The target was a KaiC-like domain-containing protein from Halobacteriales.

Target sequence: MQSVIDRLDGVTTLLLCGSCARTDELCGRLLAEGGAAGRTVLWVSFGQSPSECLDDTVAADADRAVLAVGTTPAGERDDDVTVEVISTPSDLAALGIKLSQFIAETDGELTVCFDSLTELLGHVAVETAYEFLHTVTRQCYLADARAHFHLDPAAHDVQTVASITSLCDARVDLDSTPPVRVRNDR

Starting minibinder: GLEELKEAVREIVESGGTEKDIIEYAETLSGPENLIVYNAAIRFYVFKLTADELADFMDEEAEFYA

Predicted structure:
């Protein structure tokens, strides 16, 4: 795992492929990285993710925020976690505005976990998701905000995965060879 | 090779073709060449790139798959 993390040094935007326990471990490691003071972790969650974005042990030393898309997580929340809801999963304008606000308004380090692009692609066309992600990844790059985007490659054709890959600095698929691909000079 | 792919895509764009024409060309290709040309078609559709801008994008994609 640490060798994968080392390969991602300098990567701002990451496509994180797969849905296994090793992928969940990598996600947690990425959310735990960063300086101790003034860092924020933002989950963008479509409500169906096995990620425990409200788990009180994940990134506990950071300010924590959730953008809940399409469904409201059930049950009582920790008052220390900011939660915003976007009721319509296809409303990329609303989602984009909220993401832009977090990216622009966070003074310290920001790490974003987007979970998942597979769920997003269930609500919008590839071309619409492509344009949205191009905007988001550019905003992350310009603000030096680290982001990883979950995608299940088995749920999509290879052309779709490749198109999304073209928008990110790197791709990780722990079940493929090579498991890590990084774009040169990004 | 990559220069052949770029020339074919340029001819499509400069003759007034659409992303559908580029996708049809991609469907005659296999492996990384298919992906490079398909990605070019999507980017052309979304951003209406010039032939020169699209060729630059295709260089970047080819480098990723090298």
């Amino acid at each position: 795992m640490q060798s994968v993390i080392d390969r991602l040094d300098g990567v701002t935007t990451l496509l994180l492929c797969g849905s296994c326990a090793r992928t969940d471990e990598l996600c947690g490691r990425l959310l735990a990285e960063g300086g101790a003071a003034g860092r924020t972790v933002l989950w963008v969650s479509f409500g169906q993710s096995p990620s425990e974005c409200l788990d009180d042990t994940v990134a506990a030393d950071a300010d924590r925020a959730v953008l809940a898309v399409g469904t409201t997580p059930a049950g009582e929340r920790d008052d220390d976690v900011t939660v915003e809801v976007i009721s319509t999963p296809s409303d990329l304008a609303a989602l984009g505005i909220k993401l832009s606000q977090f990216i622009a308004e966070t003074d310290g380090e920001l790490t974003v976990c987007f979970d998942s692009l597979t769920e997003l692609l269930g609500h919008v066309a590839v071309e619409t998701a492509y344009e949205f992600l191009h905007t988001v990844t550019r905003q992350c790059y310009l603000a030096d905000a680290r982001a990883h985007f979950h995608l299940d490659p088995a749920a999509h054709d290879v052309q779709t995965v490749a198109s999304i890959t073209s928008l990110c600095d790197a791709r990780v698929d722990l079940d493929s060879t090579p498991p890590v691909r990084v774009r040169n000079d990004r | 090779g990559l220069e052949e792919l770029k020339e074919a895509v340029r001819e499509i764009v400069e003759s007034g073709g659409t992303e559908k024409d580029i996708i049809e060309y991609a469907e005659t290709l296999s492996g990384p060449e298919n992906l490079i040309v398909y990605n070019a078609a999507i980017r052309f559709y979304v951003f209406k790139l010039t032939a020169d801008e699209l060729a630059d994008f295709m260089d970047e994609e080819a480098e990723f798959y090298a």

All structures were computed, and each change's effect on binding was predicted rather than measured.

## Round 1: position 64

Changing the binder's phenylalanine 64 to valine was predicted to impair binding severely. The ring had rested against the target's Thr165, Arg181 and Arg183, and the variant could not be placed reliably. Valine was probably too short to cover that surface. The starting design remained the template, the best design so far.

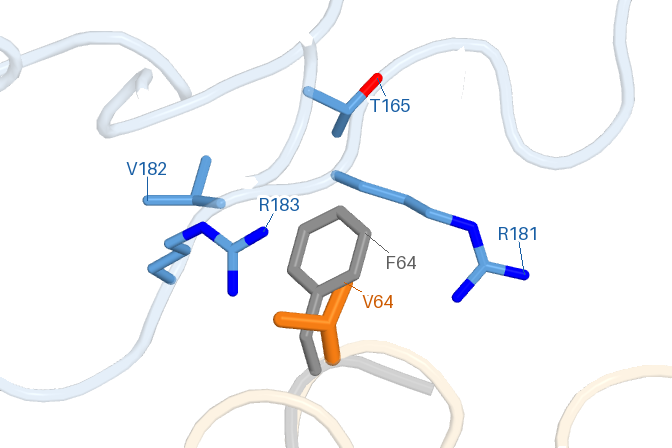
Phenylalanine 64 (old side chain, gray) to valine (new, orange), overlaid on the earlier pose beside target Thr165, Arg181 and Arg183 (blue). The close-ups each come from a single predicted structure, whose polar contacts are dashed; a bond that most other predictions lack is treated as absent in the text.

## Round 2: positions 39, 43 and 60

Asparagine 39 to glutamine, arginine 43 to serine and glutamate 60 to proline were strongly disfavored by the calculation. Asn39 had hydrogen-bonded to the target's Ala162 and Ser163, and Arg43 to Tyr130 and His134, while Glu60 only grazed Arg183. No trustworthy complex emerged. Altered side-chain reach or a proline disrupting helix 4 could each have been responsible.

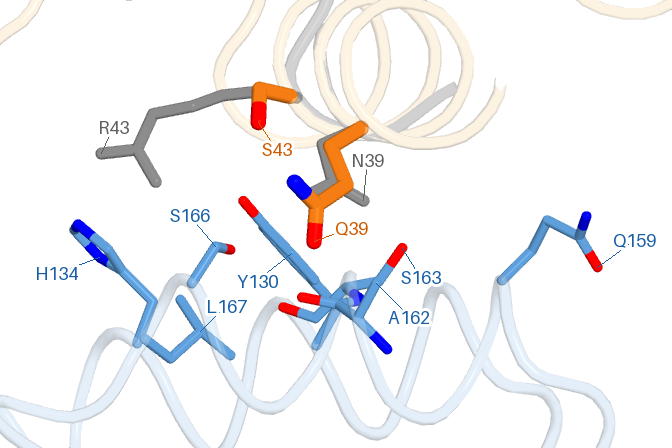
Asparagine 39 to glutamine and arginine 43 to serine, overlaid on the earlier pose near target Tyr130, His134, Ala162 and Ser163.

## Round 3: positions 34, 42 and 57

With asparagine 34 to aspartate, isoleucine 42 to alanine and phenylalanine 57 to asparagine, the design was far less likely to bind, by the model. The original residues had hydrogen-bonded to the target's Gln159, leaned on Tyr130 and covered Ser166, respectively. The variant's placement was uncertain, leaving lost hydrophobic bulk as one possible cause.

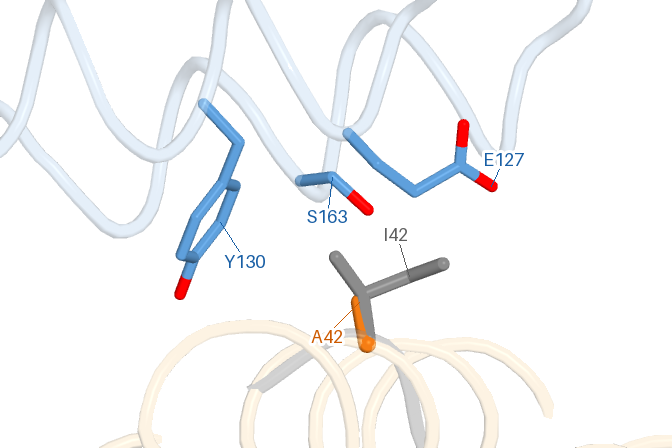
Isoleucine 42 to alanine, overlaid on the earlier pose near target Glu127, Tyr130 and Ser163.

## Round 4: positions 19, 23 and 47

Glutamate 19 to tyrosine, isoleucine 23 to leucine and phenylalanine 47 to leucine were together expected to enhance affinity. Tyr19 brushed the target's Glu127, where Glu19 had made no lasting contact. Leu47 kept the phenylalanine's contact with His134 but lost Tyr130, and position 23 stayed off the interface. Removing a negative charge near Glu127 may have helped, though no change was tested alone here. This design became the template.

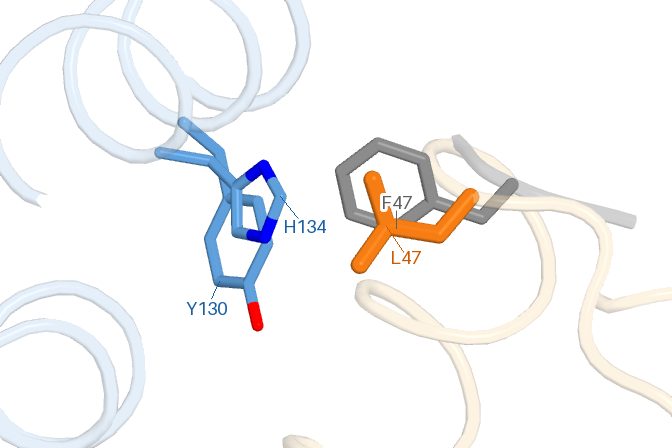
Phenylalanine 47 to leucine, with target Tyr130 and His134.

## Round 5: positions 34, 38 and 43

Asparagine 34 to tyrosine, tyrosine 38 to arginine and arginine 43 to proline gave what was expected to be a much weaker binder. In the template, Asn34 and Tyr38 engaged the target's Gln159, while Arg43 lay along Tyr130 and hydrogen-bonded to it. The variant had no dependable pose. Proline might have distorted helix 3, which carried most of the interface.

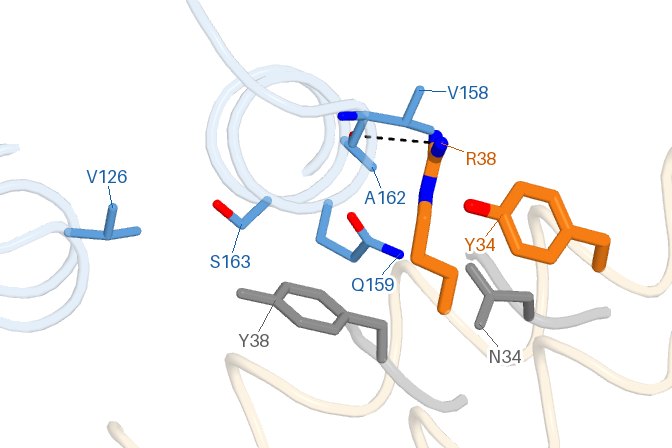
Tyrosine 38 to arginine and asparagine 34 to tyrosine, near target Val158, Gln159 and Ser163.

## Round 6: positions 42, 43 and 45

The calculation heavily disfavored isoleucine 42 to threonine, arginine 43 to glutamate and tyrosine 45 to phenylalanine. The contacts did not explain this: positions 42 and 43 still met the target's Tyr130, hydrogen bond included, and position 45 still met Glu127. One possibility was that Glu43 brought negative charge to an already acidic patch.

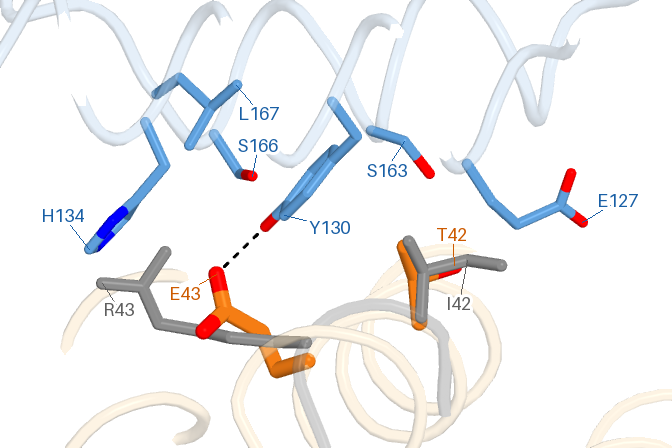
Arginine 43 to glutamate and isoleucine 42 to threonine, near target Glu127, Tyr130 and His134.

## Round 7: positions 60, 61 and 65

Changing glutamate 60 to aspartate, glutamate 61 to isoleucine and tyrosine 65 to phenylalanine was expected to reduce affinity sharply. Glu61's salt bridge to the target's Arg183 disappeared, and Ile61 merely skimmed Ser166. Asp60 paired with Arg183 instead, Phe65 settled closer to Ala162, and the binder's Asn39 traded its hydrogen bonds to Ser163 for bonding to Ser166. The new contacts apparently did not compensate.

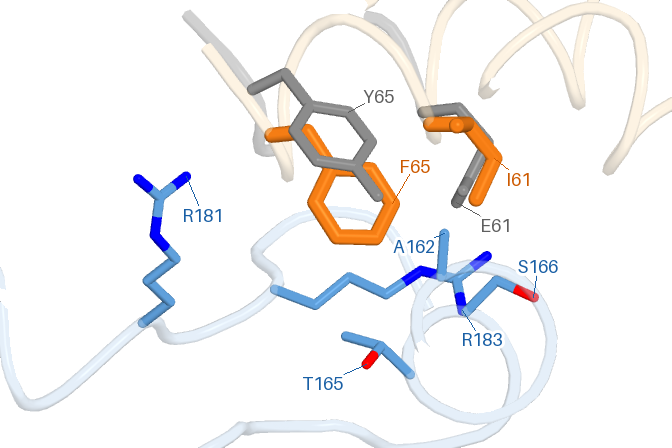
Tyrosine 65 to phenylalanine and glutamate 61 to isoleucine, near target Ala162, Ser166 and Arg183.

## Round 8: position 29

Leucine 29 to lysine left predicted binding essentially unchanged. Neither side chain engaged the target from this binder loop, which probably explained why a charge was tolerated. The template was kept.

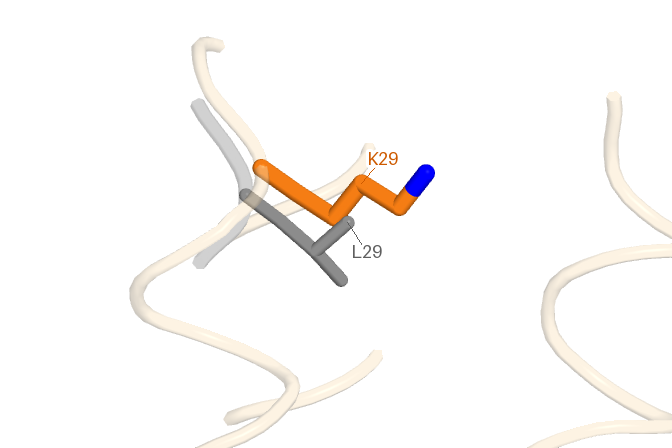
Leucine 29 to lysine, with no target residue close enough to show.

## Round 9: position 18

Threonine 18 to serine was about neutral in the calculation. This loop position had no persistent target contact before or after, and serine preserved the hydroxyl group. The change was not carried forward.

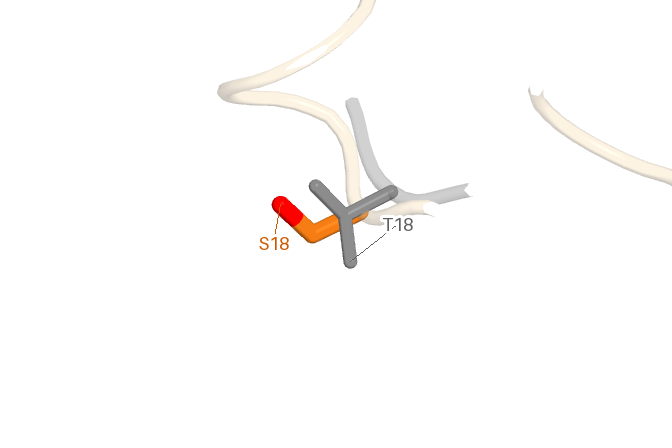
Threonine 18 to serine, with no target residue near enough to draw.

## Round 10: position 42

Isoleucine 42 to tyrosine was predicted to impair binding. The ring extended beyond isoleucine's partner, the target's Tyr130, to Val126 and Glu127. Amid other shifts, however, the binder's Arg43 stopped lying against Tyr130 and Phe57 left Ser166. The added bulk may have disturbed the fit of its neighbors.

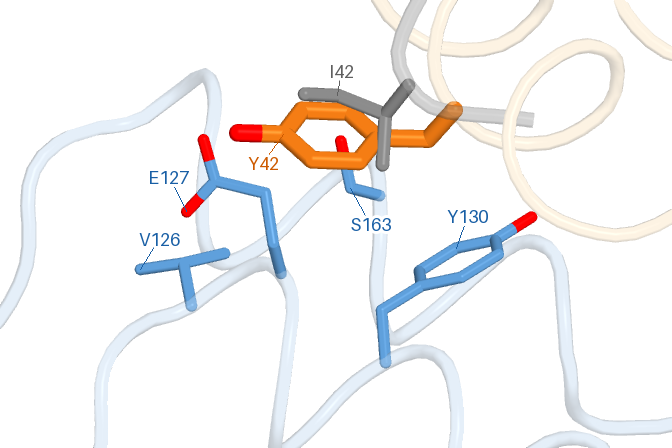
Isoleucine 42 to tyrosine, with target Val126, Glu127, Tyr130 and Ser163.

## Round 11: position 46

Valine 46 to isoleucine made the design less likely to bind, by the model. Isoleucine retained valine's contacts with the target's Tyr130 and Glu131 and added Glu127, while the binder's Arg43 gained a hydrogen bond to Ser166's backbone. These gains did not account for the result; perhaps the site had little spare room.

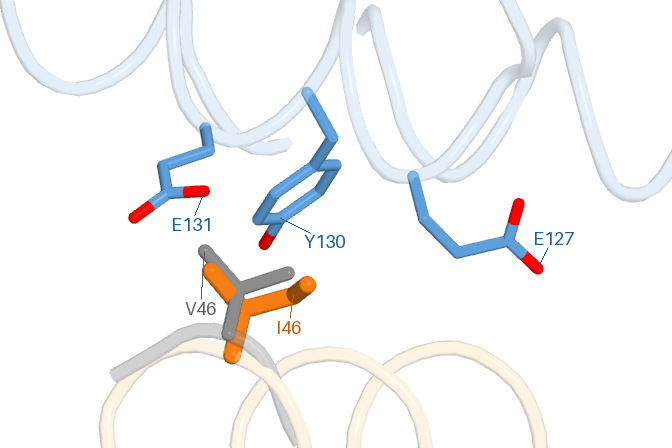
Valine 46 to isoleucine, with target Glu127, Tyr130 and Glu131.

## Round 12: position 54

Leucine 54 to alanine was predicted to improve binding. Neither residue at this helix 4 position held the target, so the effect seemed indirect, possibly a resettling of the binder's helices. Tyr19 now lay against the target's Glu127 and hydrogen-bonded to it, and Tyr38 reached Ser163. Asn39 lost its bond to the Ser163 side chain, and Phe57 left Ser166. The variant became the template.

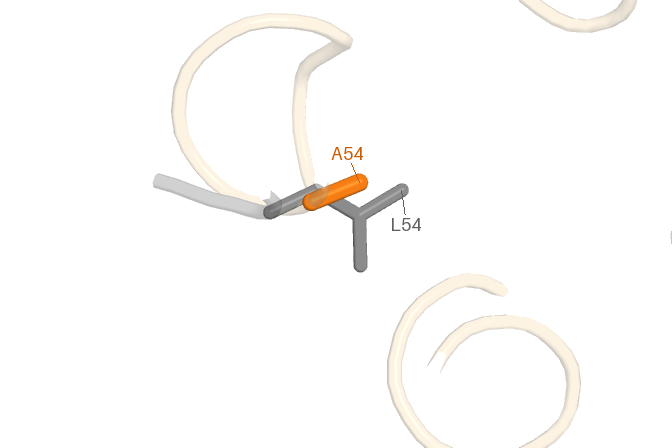
Leucine 54 to alanine, with no target residue close enough to appear.

## Round 13: positions 35, 38 and 63

A much weaker binder was expected from leucine 35 to valine, tyrosine 38 to phenylalanine and glutamate 63 to proline. Leu35 had covered the target's Val158, Gln159 and Ala162, whereas the shorter valine only grazed Val158 and Ala162. Phe38 kept Gln159 but lost Ser163, and proline gave up Glu63's hydrogen bond to Asn184. Any of these losses could have contributed.

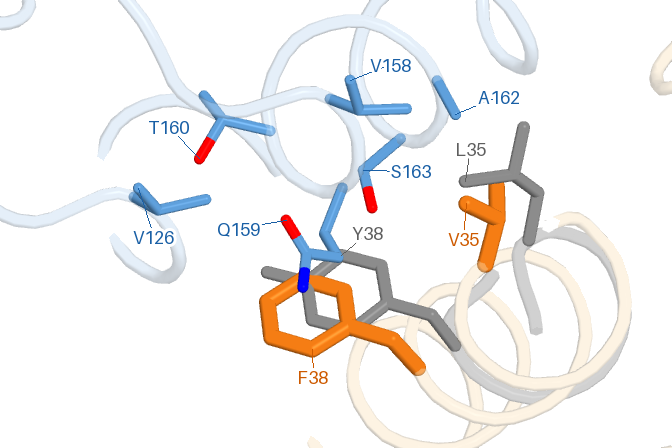
Tyrosine 38 to phenylalanine and leucine 35 to valine, near target Val158, Gln159, Ala162 and Ser163.

## Round 14: positions 38, 42 and 60

Tyrosine 38 to phenylalanine, isoleucine 42 to valine and glutamate 60 to proline were strongly disfavored by the calculation. In the template, Tyr38 touched the target's Gln159 and Ser163, Ile42 nestled among Val126, Glu127, Tyr130 and Ser163, and Glu60 brushed Arg183. No reliable pose was found, so trimmed side chains and a disrupted helix both remained possible causes.

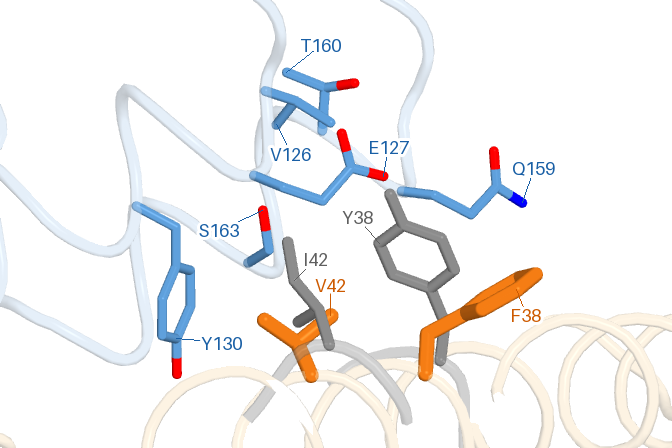
Tyrosine 38 to phenylalanine and isoleucine 42 to valine, overlaid on the earlier pose near target Val126, Tyr130, Gln159 and Ser163.

## Round 15: position 19

Tyrosine 19 to aspartate was expected to reduce affinity greatly. Both the ring contact and the hydrogen bond with the target's Glu127 vanished, and the binder's Ile42 withdrew from Val126 and Glu127. Like the original glutamate, aspartate made no lasting contact, suggesting that this helix 2 position needed a neutral hydrogen-bond donor rather than an acid.

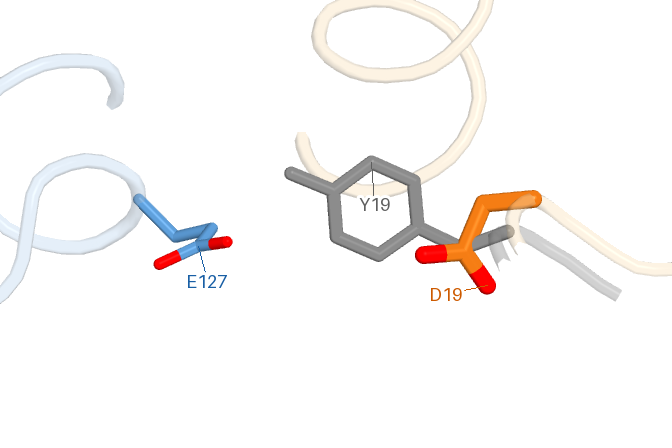
Tyrosine 19 to aspartate, with target Glu127.

## Round 16: position 61

By the model, glutamate 61 to leucine left the design far less likely to bind. Leucine could not form the salt bridge to the target's Arg183 and hardly reached Ser166. Elsewhere, the binder's Tyr19 lost Glu127. As in round 7, position 60 took over the pairing with Arg183, which suggested that the acid's placement mattered as well as its charge.

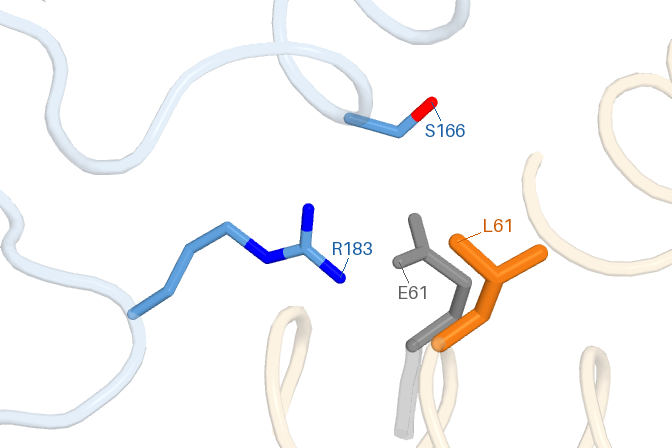
Glutamate 61 to leucine, with target Ser166 and Arg183.

## Round 17: position 43

Arginine 43 to glutamate, this time alone, was predicted to impair binding severely. The binder adopted a different pose, in which Glu43 had lost arginine's hold on the target's Tyr130 and only skirted Glu127. Repulsion from the acidic Glu127 and Glu131 was a plausible cause, and may also have contributed in round 6.

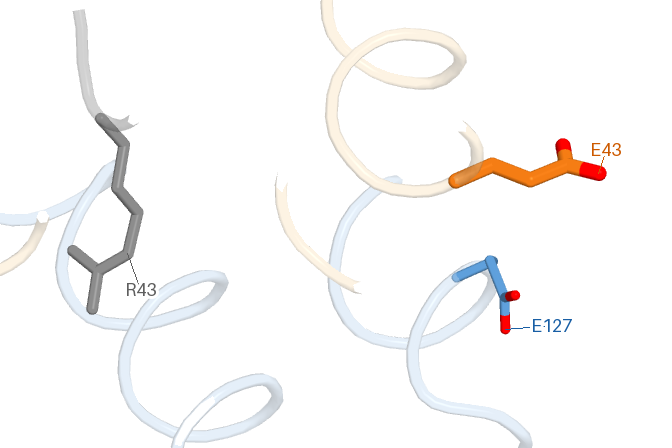
Arginine 43 to glutamate, with the old binder overlaid on the new pose near target Glu127.

## Round 18: positions 47, 61 and 63

Leucine 47 to alanine, glutamate 61 to aspartate and glutamate 63 to isoleucine were expected to yield a far weaker binder. The template's residues had rested on the target's His134, paired with Arg183 and hydrogen-bonded to Asn184, respectively. The variant could not be positioned with confidence. Alanine and aspartate may have fallen short of their partners, and isoleucine's side chain cannot hydrogen-bond.

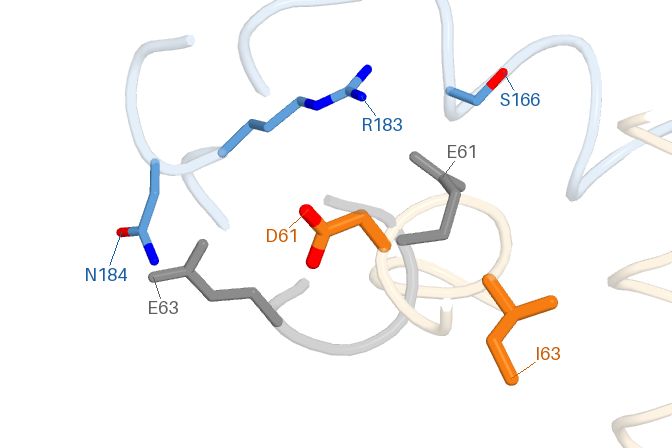
Glutamate 61 to aspartate and glutamate 63 to isoleucine, near target Ser166, Arg183 and Asn184.

## Final design and target preferences

The best design came from round 12 and carried Tyr19, Leu23, Leu47 and Ala54. It was predicted to bind far better than the start, with a confidently modelled interface.

Final sequence: GLEELKEAVREIVESGGTYKDILEYAETLSGPENLIVYNAAIRFYVLKLTADEAADFMDEEAEFYA

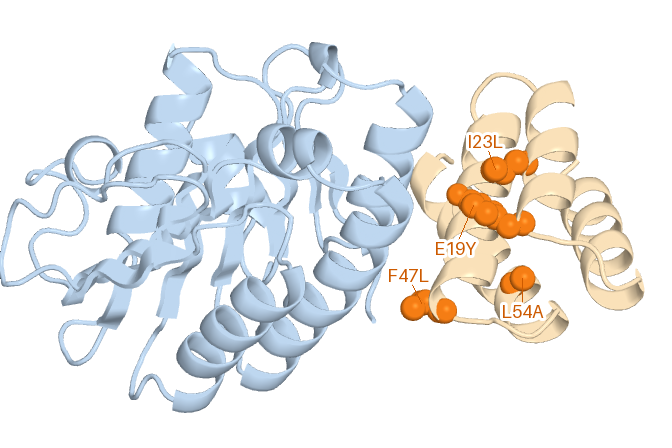
The final complex, with the target pale blue, the binder pale orange and side chains that differ from the start as orange spheres.

The predictions favored a helix 3 with moderately sized hydrophobic residues: Ile42 and Val46 against the target's Glu127 and Tyr130, Leu47 at His134, and Leu35 at Val158 and Ala162. The binder's Asn34 and Tyr38 engaged Gln159, Asn39 bonded to the backbone of Ala162 and Ser163, and Tyr45 lay against Glu127, though none of these was changed alone.

Single changes gave the clearest guidance. The calculation favored tyrosine at 19 for the target's Glu127, arginine at 43 for Tyr130, glutamate at 61 for Arg183, and a large ring at 64 over Thr165, Arg181 and Arg183. Away from the interface, it preferred a small residue at 54 and tolerated the loop changes at 18 and 29. It disfavored acids at 19 and 43, extra bulk at 42 and 46, hydrophobic residues at 61 and valine at 64. Prolines in helices 3 and 4 also looked best avoided, although they were only tried alongside other changes.